Designing a minibinder against an ArnR1-like winged helix-turn-helix protein

The target is an ArnR1-like winged helix-turn-helix domain-containing protein from a Candidatus Lokiarchaeota archaeon.

Target sequence: MSNNSGTNFFKLFRRRGFSETLEILAECPNFELQQSLFFKRLTNSNSYPNIFFRVKSDLLKHNLIAYKLDKENNKVIYLTEKGVKIWNRINEIEKLL

Starting binder sequence: DDEEALYIFALIIFEMLKELGINNKEDILEFAIGYLKDNYDDDDDGGSNSDFYKLQKKLSKILEKIIKKKLNQ

Computed backbone of the complex, before any changes:
Amino acid sequence: MSNNSGTNFFKLFRRRGFSETLEILAECPNFELQQSLFFKRLTNSNSYPNIFFRVKSDLLKHNLIAYKLDKENNKVIYLTEKGVKIWNRINEIEKLL
Amino acid sequence: DDEEALYIFALIIFEMLKELGINNKEDILEFAIGYLKDNYDDDDDGGSNSDFYKLQKKLSKILEKIIKKKLNQ
Repeated sequence: MSNNSGTNFFKLFRRRGFSETLEILAECPNFELQQSLFFKRLTNSNSYPNIFFRVKSDLLKHNLIAYKLDKENNKVIYLTEKGVKIWNRINEIEKLL
Repeated sequence: DDEEALYIFALIIFEMLKELGINNKEDILEFAIGYLKDNYDDDDDGGSNSDFYKLQKKLSKILEKIIKKKLNQ
């Protein structure tokens, strides 16, 4: 299967929804948040849910986020271990720049 | 100090892209250059293509060293 290159990830990386999603989840205990609350956080940061929907499939494809159900069967978004590592690398870069 | 920062930047980019399964030099360099271009355009009205070209050349050499070193491990 043809893997698209770092160019495709760079396009994802530059999208507002990428950084906003990772930032919101990284601030949460266990790096997870119920999806309805996640959208409330986006709205409170003057962001629209569309910025997440534009990046959702790519975030899942790269295994940076995932979904699970809580005990009330609500969808919960969380950063995977890989997502946490990528977010930490981004923060290291931002400290340099 | 600027060379040390560029080396650390290149290393972080290499490790991040490796986590994503991106291991070839050309893609890693393109990503790193794109990252730096975005920061240059935001912060530097007087930036010169010649100065950026020098930075790009340094970055390419650093990435070659990192990739060779990591392949020997």

All structures and binding effects described here are computed predictions, and none has been measured.

The first trial makes L55→I in the binder's third helix, where the leucine has no lasting contact with the target. The variant scores level with the starting design, which remains the baseline. Isoleucine makes no contact either, so this is probably just an exchange of similar side chains away from the interface.

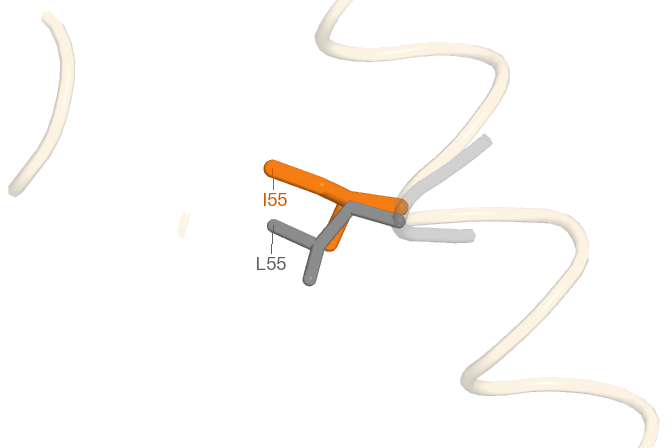
L55→I, with no target residue near enough to draw; close-ups show old side chains in gray, new ones in orange and target residues in blue. Throughout, dashed lines are the polar contacts of just the one model drawn; the description keeps to bonds found in a majority of the models.

Trial 2 is D42→R, replacing a second-helix aspartate that does not engage the target. The edit is predicted to strengthen binding and joins the baseline. Arginine forms a salt bridge with target E94, while binder N39 gains contact with target L97 and binder I22 with target F9. The likely benefit is a long, positive side chain that reaches an acid the short, negative aspartate could only repel.

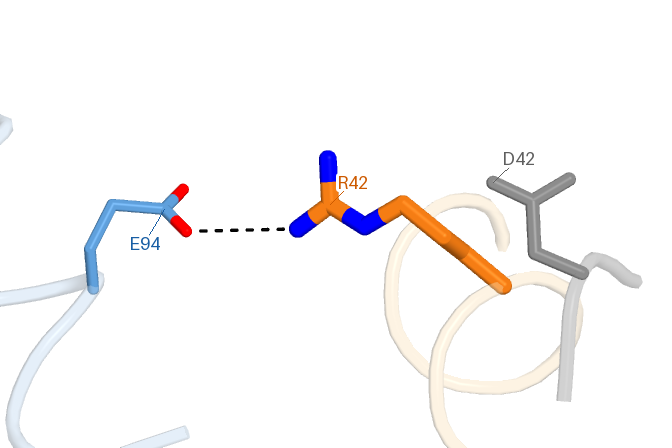
D42→R with target E94.

Trial 3, L17→V/L20→F, changes two leucines of the first helix. Both lie against target F9, and L20 also meets target I86. The variant scores far below the baseline, and the complex can no longer be modelled with confidence. Valine may leave a gap or phenylalanine may crowd the hydrophobic patch, but the two effects cannot be separated.

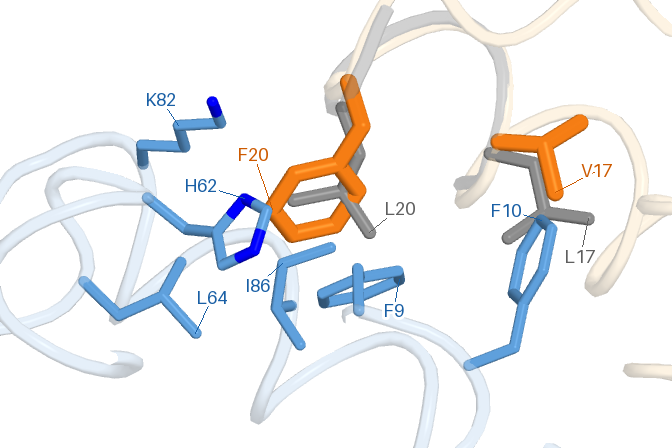
L17→V/L20→F with target F9, F10, H62, L64, K82 and I86.

In trial 4, E30→Q takes the charge off a second-helix glutamate that hydrogen-bonds to target T7. This is predicted to be harmless but brings no gain, so the baseline stands. Glutamine has no persistent target contact; elsewhere, binder E19 picks up a salt bridge to target K85 and binder I22 loses target F9. The bond from position 30 appears dispensable.

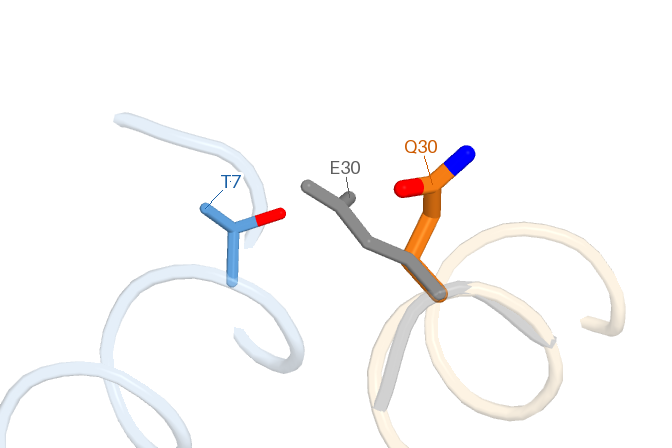
E30→Q with target T7.

Trial 5 combines L17→F/L20→R/Y35→H. The leucines cover target F9 and, through L20, I86. In the second helix, Y35 rests against target F13, I93 and L97 and hydrogen-bonds to E94. The combination is predicted to be very harmful, leaves no reliable bound structure and is discarded. Arginine puts a charge on a nonpolar patch, histidine offers less hydrophobic surface than tyrosine, and phenylalanine adds bulk, so any of them could be responsible.

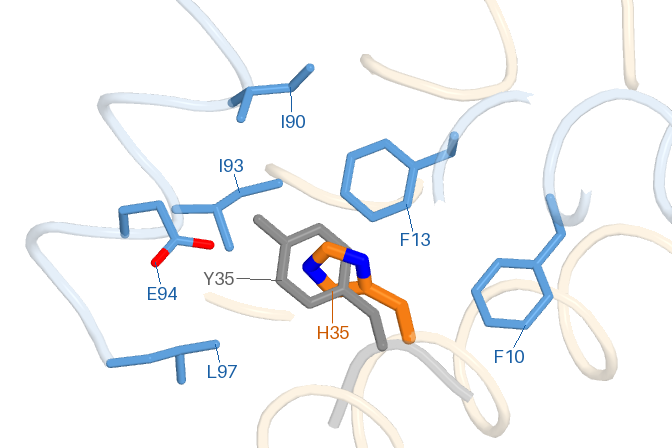
Y35→H, laid onto the earlier design's pose, with target F10, F13, I90, I93, E94 and L97.

Trial 6 tests F31→L alone. This second-helix ring sits among target F9, F10 and F13. Binding is predicted to weaken sharply, with no dependable placement of the binder, and F31 stays. Leucine is also hydrophobic, which suggests that this cluster of phenylalanines needs the size and flat face of a ring opposite it.

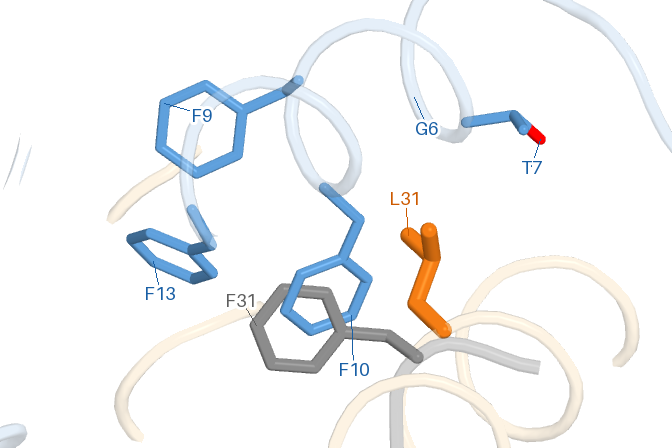
F31→L with target G6, T7, F9, F10 and F13.

Trial 7 makes D27→R in the second helix, where the aspartate touches target G6 and hydrogen-bonds to its backbone. It scores far below the baseline and yields no trustworthy complex. G6 is near the start of a target helix, where exposed backbone NH groups tend to favor a negative partner. A bulky, positive arginine is probably a poor match there.

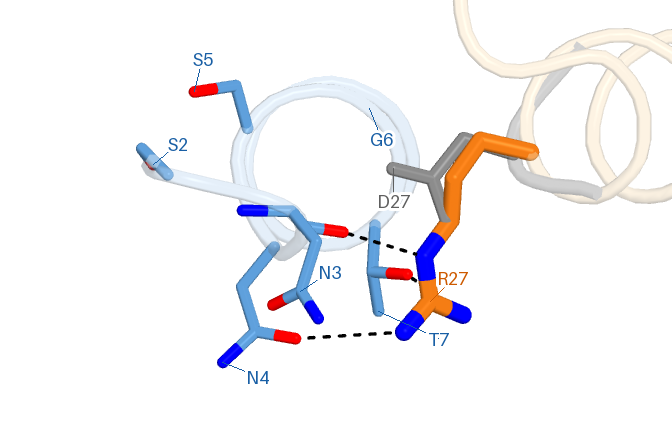
D27→R with target S2, N3, N4, S5, G6 and T7.

Trial 8 pairs L17→F, at a residue touching target F9, with F31→Y, at the ring facing target F9, F10 and F13. The pair is predicted to be strongly harmful and is dropped, with the binding mode left uncertain. Tyrosine's hydroxyl may be hard to bury among the phenylalanines, but an oversized residue at 17 could equally explain the loss.

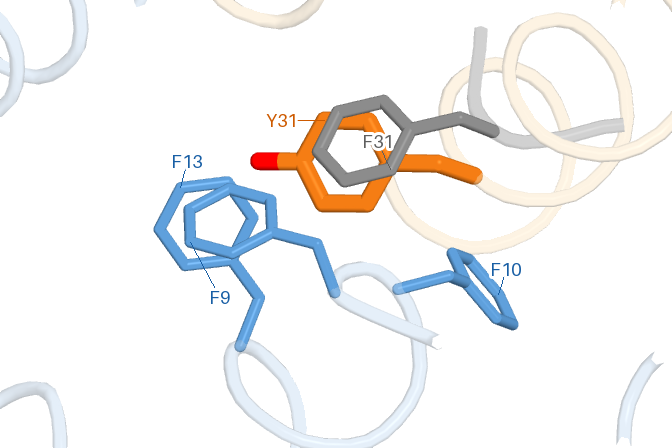
F31→Y with target F9, F10 and F13.

Trial 9 is G34→Q/D38→M, both in the second helix. The glycine only grazes target F10, and the aspartate forms a salt bridge with target R14. The variant scores above the baseline and replaces it. Q34 now lies against target F10 and M38 against F10 and F13, although binder F31 loses target F13 and binder I22 loses target F9. Covering more aromatic surface seems to outweigh the lost salt bridge, and replacing glycine may steady the helix. Neither edit can take the credit alone.

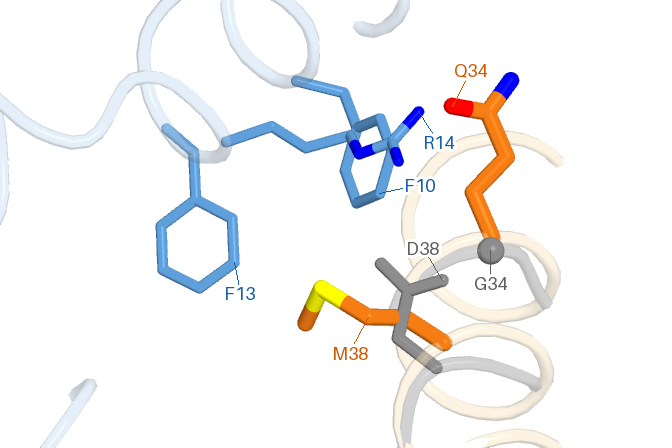
G34→Q/D38→M with target F10, F13 and R14.

In trial 10, A5→F enlarges a first-helix residue that just brushes target L96. The edit is predicted to be helpful and is kept. The ring reaches both L96 and L97 at the target's C-terminus. Binder F9 also gains target L96 and binder M38 gains target R14, while binder I13 loses target I93. Phenylalanine probably buries leucine surface that alanine was too small to cover.

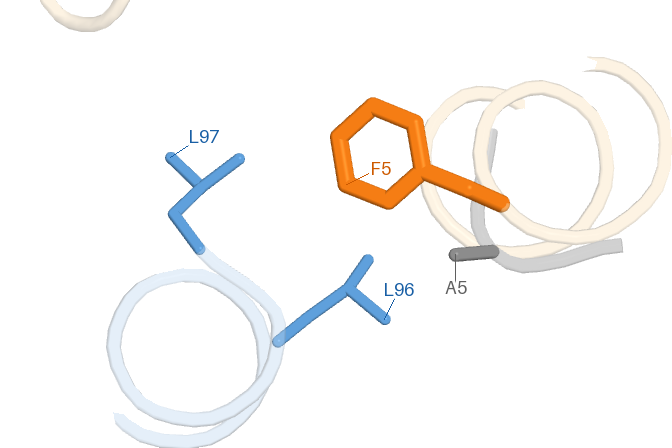
A5→F with target L96 and L97.

Trial 11 makes N23→T/E30→A/L59→Q. Of these, only E30 engages the target, through its hydrogen bond to T7; N23 is in a binder loop and L59 in the third helix. Together they are predicted to strengthen binding, and all three are carried forward. Yet A30 only skims target T7, T23 and Q59 stay off the interface, and binder F9 loses a contact with target L97. The contacts do not explain the gain, though it fits the earlier sign that the E30 bond is expendable.

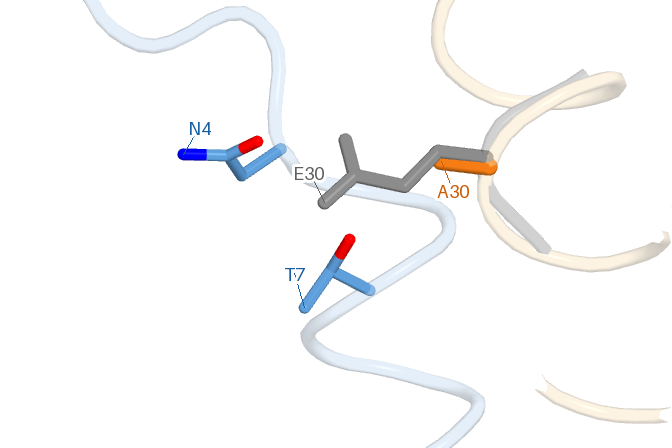
E30→A with target N4 and T7.

Trial 12, F31→G, removes the side chain that now meets target F9 and F10. It scores far below the baseline and is not kept. Glycine makes only glancing contact with target G6, T7 and F10, and the interface rearranges: binder I13 and M16 pick up target F10, and M16 also reaches target F13. Meanwhile M16 lets go of target I86, and binder Y35 of target L97. As with leucine, losing the ring probably leaves a hole that its neighbors cannot properly fill.

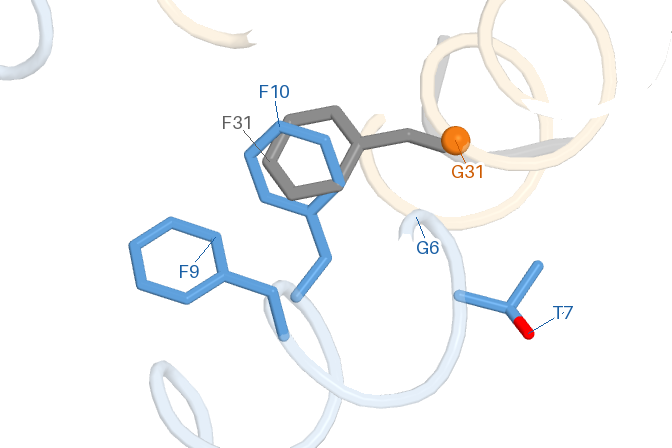
F31→G with target G6, T7, F9 and F10.

Trial 13 is F5→L/M16→V/I22→Q. In the first helix, F5 covers target L96 and L97 and M16 lies against target I86 and R89; in the following loop, I22 touches target S5 and G6. The prediction is for much weaker binding, with no credible docked arrangement, so the baseline holds. Each edit shrinks a hydrophobic contact or makes it polar, and their shares of the damage are unknown.

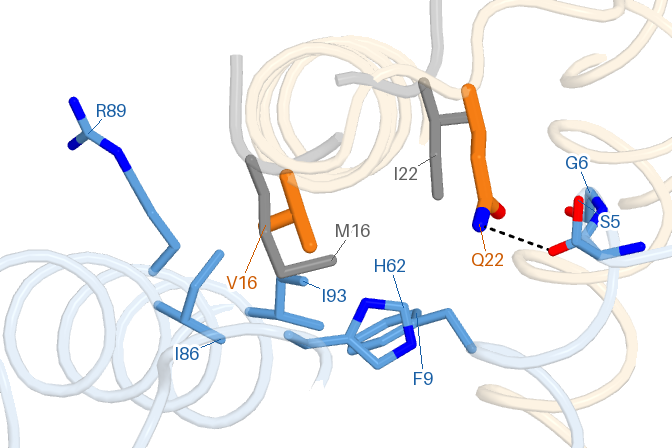
M16→V/I22→Q with target S5, G6, F9, H62, I86, R89 and I93.

Trial 14 makes L17→M/E19→D in the first helix. By now L17 only grazes target F9, whereas E19 lies along target K82 and I86 and forms a salt bridge with K85. The variant scores about the same as the baseline and is not adopted. Methionine keeps the light touch on target F9, and binder I13 regains target I93. The shorter aspartate loses the salt bridge and sits loosely by target K82, K85, I86 and R89. A negative charge near these basic residues may be enough without a direct pairing.

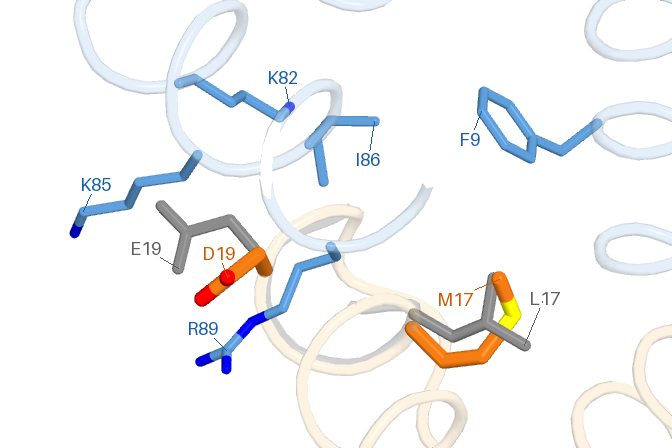
L17→M/E19→D with target F9, K82, K85, I86 and R89.

In trial 15, D27→E lengthens an acid that currently touches target N4 and hydrogen-bonds to the backbone of target S5. The edit is predicted to be harmless, and with nothing gained the aspartate stays. Glutamate rests against S5 without the hydrogen bond. Set beside the arginine result, this suggests that charge or bulk matters more here than that particular bond.

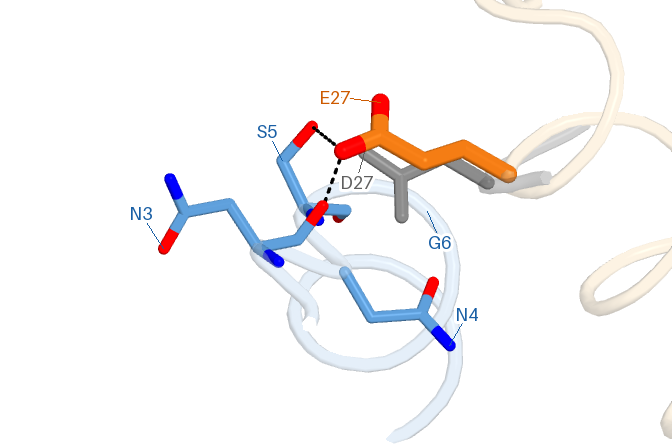
D27→E with target N3, N4, S5 and G6.

Trial 16 changes three first-helix residues, I12→L/E15→G/E19→K. I12 fits against target R89, E92 and I93, E15 lightly touches R89, and E19 meets K82 and I86 while pairing with K85. The variant falls far below the baseline, and its position on the target cannot be reliably predicted. Lysine brings a positive charge to a basic patch, glycine may loosen the helix, and leucine alters the shape of a hydrophobic contact. All are plausible causes.

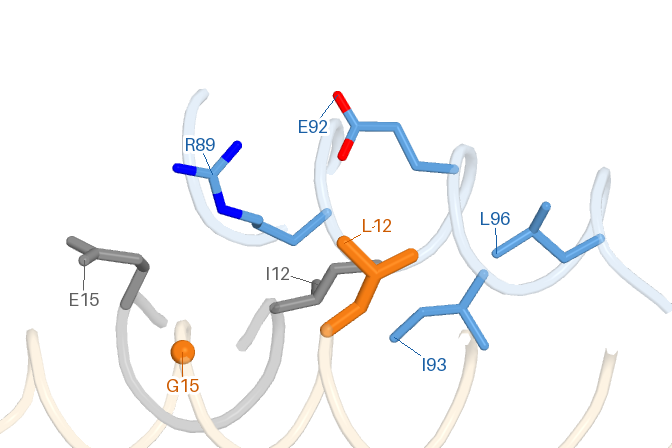
I12→L/E15→G with target R89, E92, I93 and L96.

Trial 17 is A10→G, at a first-helix position with no stable target contact. Predicted binding is essentially unchanged, and the baseline keeps alanine. Glycine is likewise out of contact, while binder I13 gains target I93 and binder E19 loses target K82. The methyl group seems to matter little to the interface.

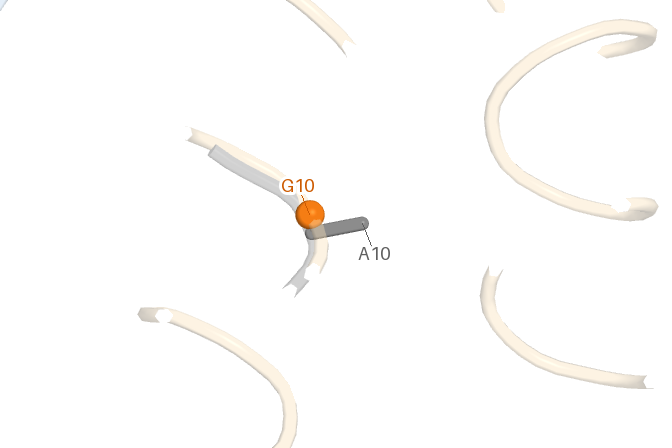
A10→G, with no target residue near enough to draw.

Trial 18 makes E19→R, replacing the glutamate that touches target K82 and I86 and pairs with K85. It is predicted to weaken binding severely, gives no convincing complex and is rejected. Repulsion from the target's lysines and nearby R89 is the likely reason. That fits both the tolerated aspartate variant and the poor lysine-containing one, and here the charge reversal stands alone.

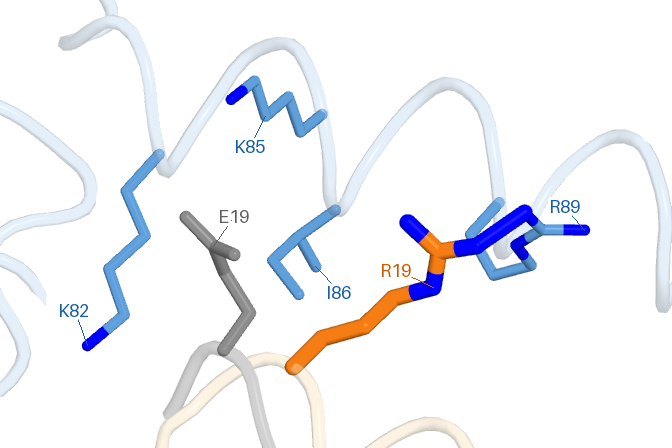
E19→R with target K82, K85, I86 and R89.

The best design is therefore the baseline established in trial 11, carrying A5→F/N23→T/E30→A/G34→Q/D38→M/D42→R/L59→Q. It scores far above the starting design, and its interface is predicted with confidence.

Final binder sequence: DDEEFLYIFALIIFEMLKELGITNKEDILAFAIQYLKMNYDRDDDGGSNSDFYKLQKKQSKILEKIIKKKLNQ

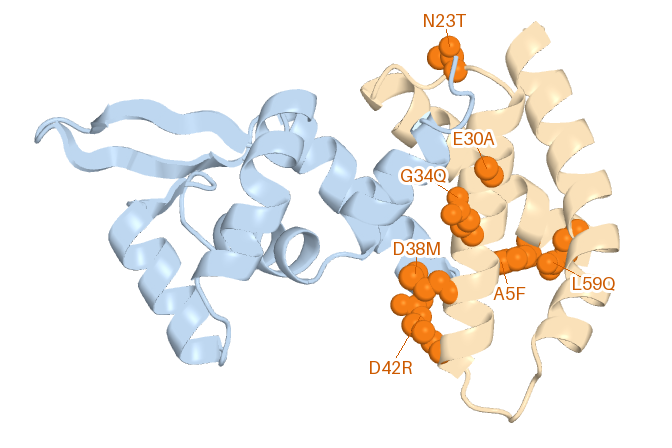
The final complex, with the target in pale blue, the binder in pale orange and side chains that differ from the start as orange spheres.

The predictions favor a binder whose first two helices cover the target's hydrophobic surface with well-fitted side chains. Opposite target F9, F10 and F13, they favor phenylalanine at binder position 31, supported by Y35, which also reaches target I93 and L97 and hydrogen-bonds to E94. Long, uncharged residues at 34 and 38 extend that cover, with Q34 also hydrogen-bonding to target T7 in the final model. Along the target's C-terminal helix, from I86 to L97, binder F5, I8, F9, I12, M16 and L20 supply nonpolar contacts. Of these, only the gain from a large ring at 5 is shown by a single edit.

Around this core, the predictions favor matching the local charge: an acid at binder 19 facing target K82 and K85, an acid at 27 by the start of the target's first helix, and arginine at 42 facing target E94. Individual polar bonds matter less, since those made by binder E30 and D38 are lost in designs that score higher. The clearest things to avoid are a smaller side chain at 31 and arginine at 19 or 27. Combined edits that resize hydrophobic contact residues or make them polar also fare badly, while conservative edits away from the target, at 10 and 55, make little predicted difference.